Engineer: The target is a DNA primase/nucleoside triphosphatase C-terminal domain-containing protein from Bacillus.

Target sequence: MNNEVVRSKLTEIKKLKKIIAEYENKSRKRNTQDIRSVQVFINSNYEKSFYNDTEKFVDLYNEYKEWCKENEDMYRFSVISFEYYLHDLGFDIRKVSRSSNKFVFGIRKKGDSIAPKTNL

Starting minibinder: SRAEARRRVERILAREPPEQRRAGELAFDGFASAPGRISIAQVRRISARLARMIREEGLARLREVLDILEELLQ

Analyst: All structures and changes in binding here are predictions, not measurements.

Engineer: What does S47A+A60N, in the binder's helices 3 and 4, do in the first round?

Analyst: It makes a far poorer predicted binder, with no reliable placement on the target. Binder S47 had hydrogen-bonded to target E12, which an alanine side chain cannot do, while A60 only grazed the target. Losing the hydroxyl may matter, but neither mutation is isolated. The start remains the incumbent, the design each round builds on.

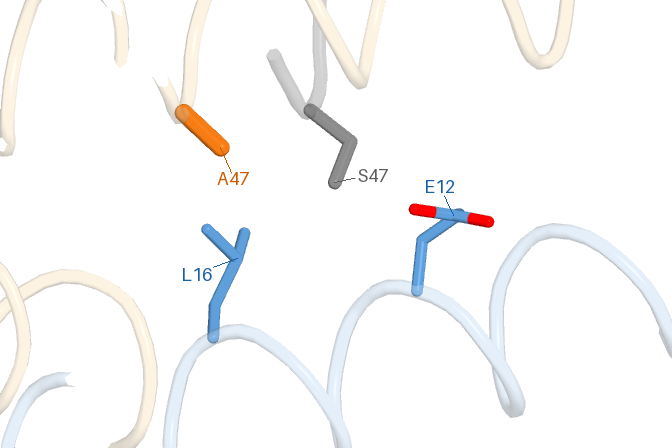
Binder S47A is shown near target E12 and L16, with the old side chain gray, the new one orange and the target residues blue. Only one of the repeated predictions is pictured each time, with dashes for its possible hydrogen bonds; some don't hold up in repeat predictions, and the text doesn't count them.

Engineer: What about P35K+L62E+E70S, in a loop and helix 4?

Analyst: This is a much poorer predicted binder, lacking a trustworthy pose. In the incumbent, P35 meets target N2, L62 rests on target I20, and E70 forms a salt bridge with target K17. Placing a charge against isoleucine and removing an ion pair could both hurt.

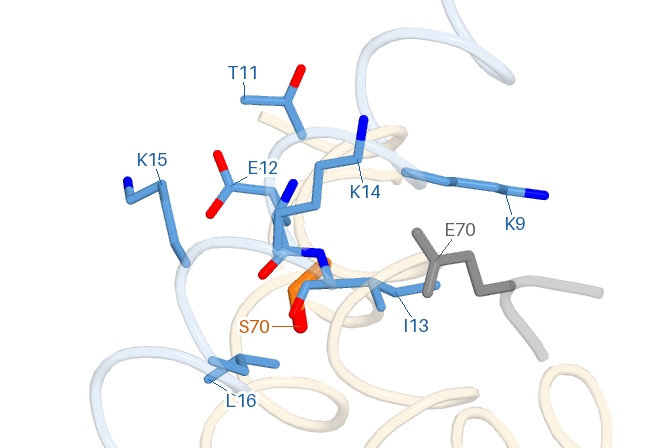
Binder E70S is shown with target K9 and T11 through L16.

Engineer: And I38K+E70D?

Analyst: Predicted binding is about the same, so neither is kept. Binder loop position 38 stays peripheral. The shorter D70 gives up packing on target I13 but still pairs with target K17, suggesting that charge matters more than length here.

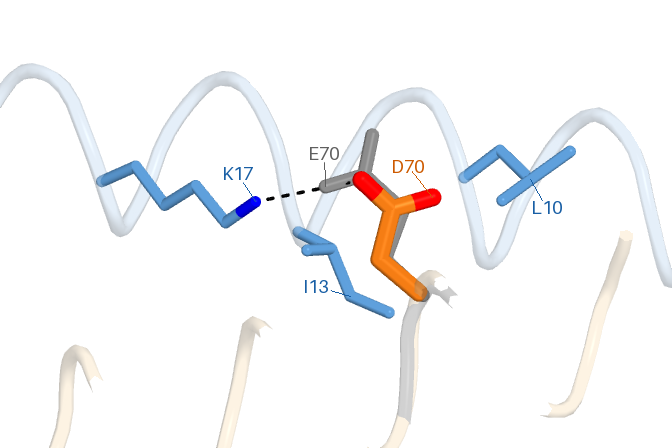
Binder E70D appears with target L10, I13 and K17.

Engineer: How does R44T, in helix 3, fare alone?

Analyst: It is a comparable predicted binder, and the incumbent stays. Arginine and threonine both merely brush target E12, and a new backbone hydrogen bond between binder E57 and target Y75 brings no evident benefit.

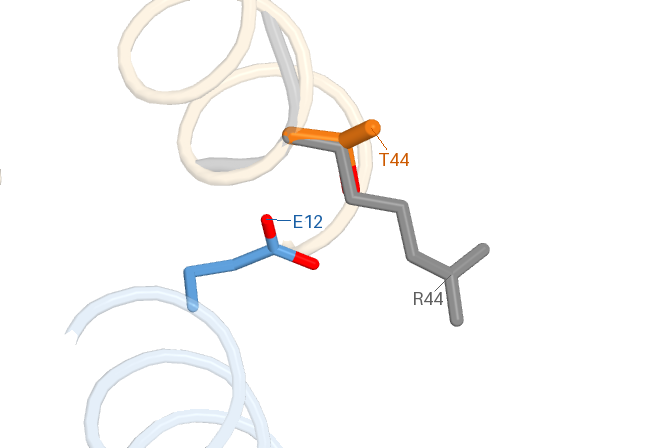
Binder R44T is drawn beside target E12.

Engineer: What comes of L62Q+L66E+D67R, all in helix 4?

Analyst: A far poorer predicted binder, whose position is uncertain. Binder L62 had covered target I20, and binder L66 lay against target I13, L16 and K17, a largely greasy surface that probably suits polar replacements badly. D67R also turns a salt-bridge partner of target K17 into a like charge.

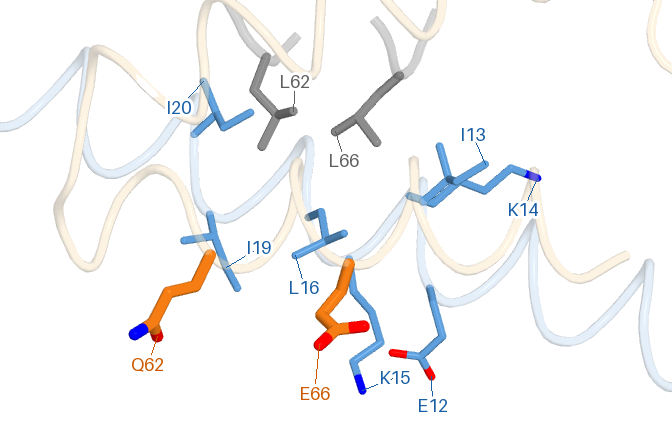
Binder L66E and L62Q are shown with target residues including I13, L16 and I20.

Engineer: And I54V+A60G+L62M, across helices 3 and 4?

Analyst: Predicted binding hardly moves, and the incumbent stands. Binder V54 keeps target I20 but loses L16 and I19, while binder positions 60, 62 and 63 loosen their contact with I20. Thinner packing seems tolerable here with 54 and 62 still hydrophobic.

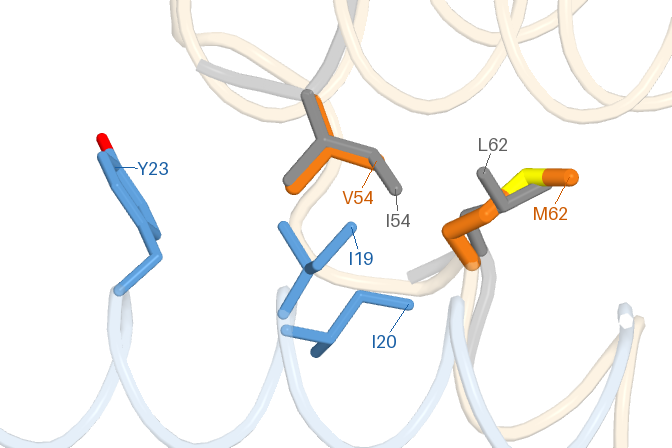
Binder I54V and L62M appear with target I19, I20 and Y23.

Engineer: What happens with P35T+I54Y+L69M?

Analyst: The result is a much poorer predicted binder that cannot be placed with confidence. Binder I54 had fitted against target L16, I19 and I20, where tyrosine may be too bulky. Losing the loop proline or changing L69, which only skimmed target I13, could also contribute.

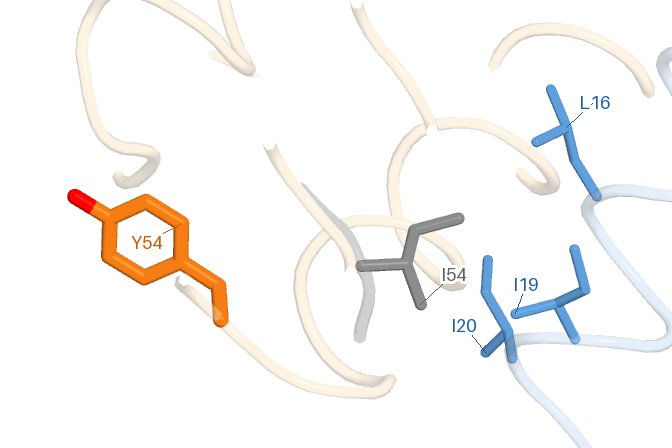
Binder I54Y is shown with target L16, I19 and I20.

Engineer: How about G30N+L66F+E70L, in helices 2 and 4?

Analyst: That gives a far poorer predicted binder with no dependable pose. Binder L70 cannot form the salt bridge to target K17, and F66 may crowd target I13 and L16. N30 also adds a side chain near target K9, so the cause is unresolved.

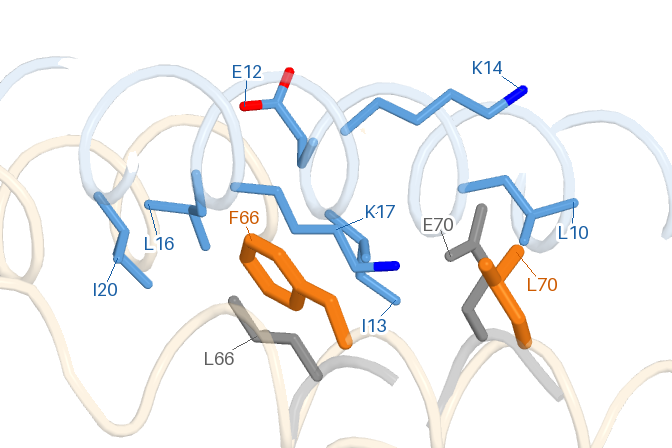
Binder L66F and E70L are drawn with target residues including I13, L16 and K17.

Engineer: And G30E+R63S?

Analyst: It is an equivalent predicted binder and is not adopted. Binder E30 only grazes target K9, and S63 still meets target I20 as the arginine did. Binder S33 loses its side-chain hydrogen bond to K9 at no apparent cost.

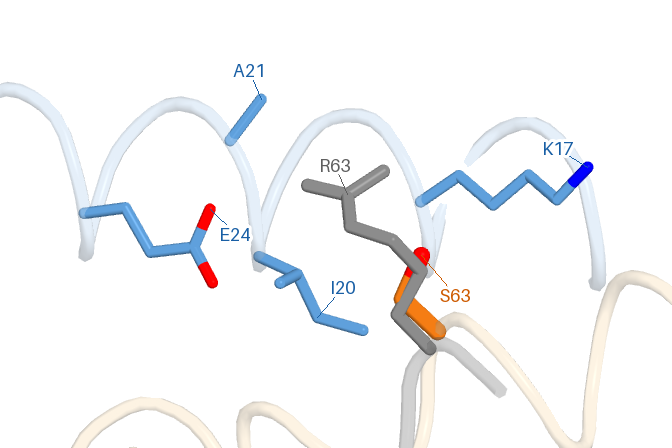
Binder R63S appears with target K17, I20, A21 and E24.

Engineer: What does I40P+R44T+R55Y do along helix 3?

Analyst: It yields a better predicted binder, which becomes the incumbent. Binder R55 packed only on target I19, whereas Y55 also reaches target Y23, R30, Y75 and F77 and hydrogen-bonds to E22. A ring plausibly suits that aromatic cluster. Binder T44 now meets target H87, and binder S47, A48 and A51 settle against target Y84, while P40 lacks isoleucine's contact with target S8. R44T alone was neutral, so the gain seems to need at least one of its companions.

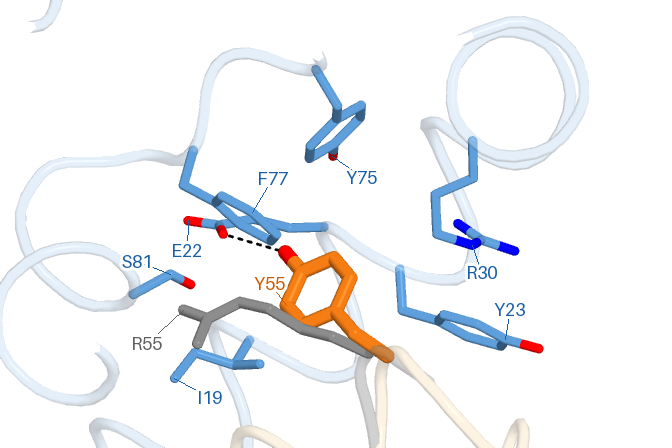
Binder R55Y is shown with target residues including E22, Y23, Y75 and F77.

Engineer: From there, what about S47A+A48G+Y55M?

Analyst: This is a far poorer predicted binder, without a credible pose. In the incumbent, S47 and A48 both lie on target Y84, and Y55 occupies the aromatic cluster. All those contacts are put at risk, and glycine may also destabilize the helix.

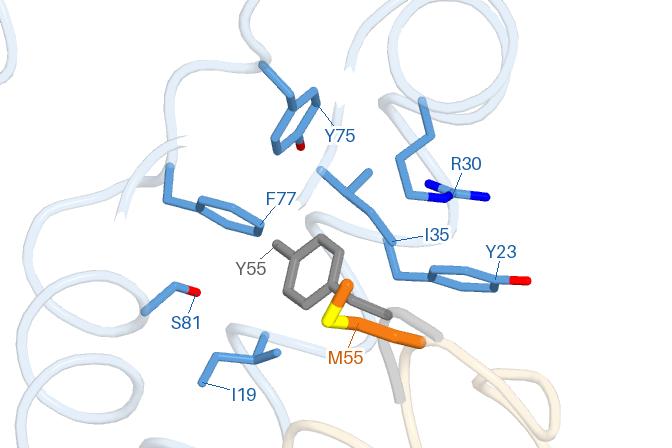
Binder Y55M appears with target residues including Y23, R30, Y75 and F77.

Engineer: And V43I+T44R+Y55R?

Analyst: A poorer predicted binder results. Binder I43 adds target S8, but R44 loses target H87, and R55 keeps only target Y23. The pose shifts, taking binder positions 47, 48 and 51 off target Y84. New contacts from binder P18 and E19 do not appear to compensate.

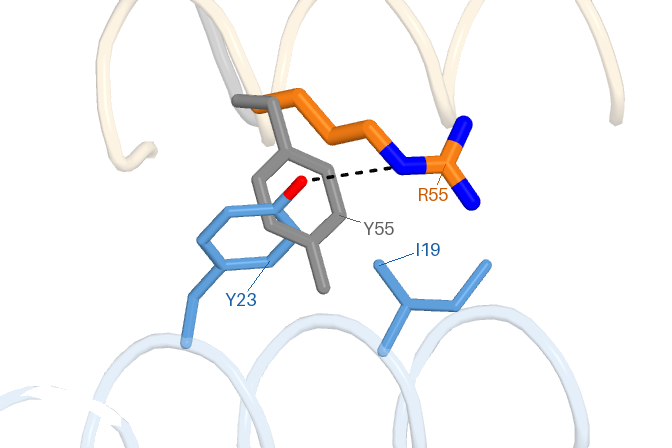
Binder Y55R is drawn with target I19 and Y23.

Engineer: How does V43I+A51M fare, also in helix 3?

Analyst: It is a far better predicted binder and takes over as incumbent. Binder A51 reached only target Y84, while M51 spans target I19, S81, Y84 and Y85. Its long, flexible, nonpolar side chain seems to fill a space between two target helices. Binder I43 meets target K9 and E12 just as valine did, making methionine the likelier contributor. Binder Y55 also switches its hydrogen bond from target E22 to Y75.

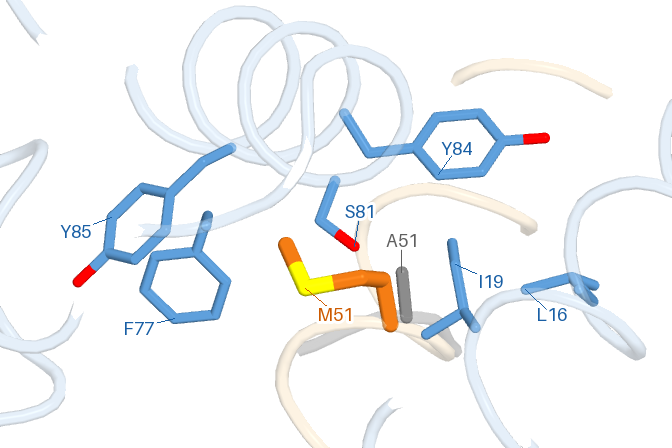
Binder A51M is shown with target residues including I19, S81, Y84 and Y85.

Engineer: What about A27V+M51A?

Analyst: The pair makes a much poorer predicted binder. Binder position 51 shrinks back to touching just target Y84, and position 27, in helix 2, has no lasting target contact either way. With I43 still present, this supports methionine's importance, though V27 could have an effect within the binder.

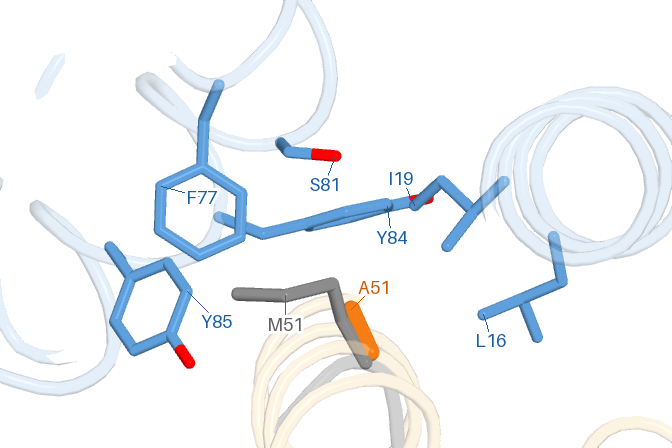
Binder M51A appears with target residues including I19, S81, Y84 and Y85.

Engineer: And A48D by itself?

Analyst: That alone gives a far poorer predicted binder. Binder A48 had nestled against target Y84, H87 and D88, but aspartate leaves them and only brushes target K15. Binder T44 loses target H87, and S47 loses target L16 and Y84. Repulsion from target D88 and the cost of burying a charge are likely reasons.

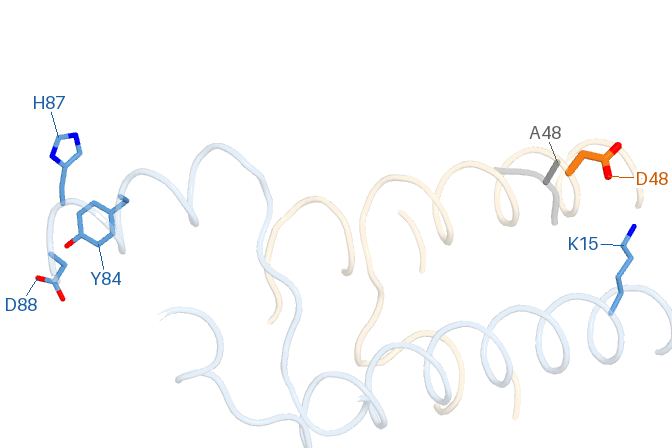
Binder A48D is drawn with target K15, Y84, H87 and D88.

Engineer: What does the loop mutation I38L do?

Analyst: It produces a better predicted binder and is carried forward. Binder I38 only skimmed target V5 and K9, and L38 has no persistent target contact, so its own contacts don't explain the gain. A hydrogen bond appears between binder T44 and target E12, perhaps an indirect effect.

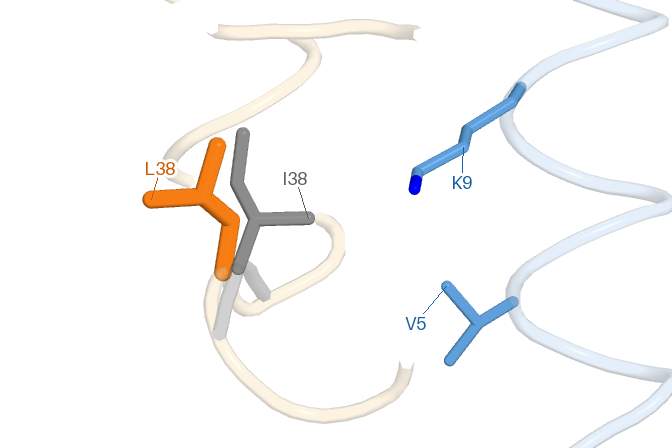
Binder I38L is shown with target V5 and K9.

Engineer: How about I43Y+A48R+Y55A?

Analyst: It is a much poorer predicted binder. Binder Y43 gains a hydrogen bond to target S8, but R48 retains only target H87, and A55 trades the whole aromatic cluster for target Y85. Binder T44 also loses target E12 and H87. Too much bulk at 48 and too little at 55 is a reasonable reading.

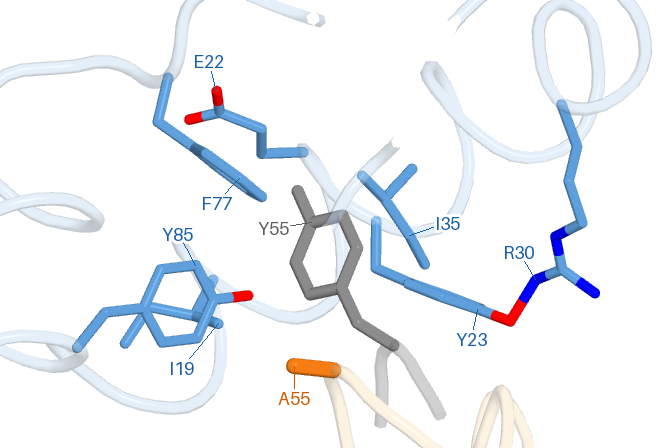
Binder Y55A appears with target residues including Y23, R30, F77 and Y85.

Engineer: And S33G+L69I, in the loop and helix 4?

Analyst: That is a poorer predicted binder, so the incumbent stays. Binder I69 packs more fully on target I13, but G33 keeps only the backbone hydrogen bond to target K9. The side-chain bond vanished harmlessly with G30E+R63S, so a floppier loop, or the contacts that binder T44 and S47 lose with target E12, may matter more.

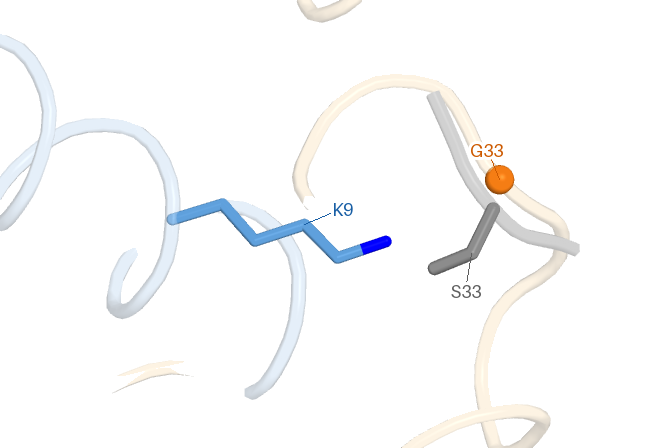
Binder S33G is drawn beside target K9.

Engineer: Which design comes out best overall?

Analyst: The one carrying I38L+I40P+V43I+R44T+A51M+R55Y. It is a far better predicted binder than the start, with a confidently modelled interface.

Final sequence: SRAEARRRVERILAREPPEQRRAGELAFDGFASAPGRLSPAQITRISARLMRMIYEEGLARLREVLDILEELLQ

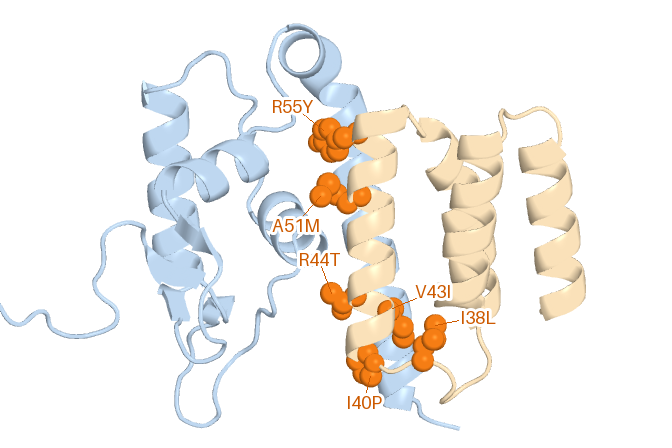
The final complex shows the target in pale blue and the binder in pale orange, with side chains that differ from the start as orange spheres.

Engineer: What does this target want from a binder?

Analyst: The predictions favor a helix 3 that engages the target's aromatic surface. That means a long nonpolar residue like M51 between target I19, Y84 and Y85, an aromatic like Y55 among target Y23, Y75 and F77, and a small, uncharged residue at 48. Around these, binder T44 and S47 offer hydroxyls to target E12, and binder R49 and R52 pair with target D88.

Along the target's first helix, the models place hydrophobic binder residues F31, L50, I54, L62 and L66 over target I13, L16 and I20, with acidic residues at binder 67 and 70 facing target K17. In the binder's loop, they favor S33 by target K9 and leucine at 38.

The clearest thing to avoid is aspartate at binder 48. Combined mutations also argue, less directly, against shrinking 51, removing the ring at 55 or the hydroxyl at 47, making 62 or 66 polar, putting aromatics at 54 or 66, and giving up the negative charges opposite target K17.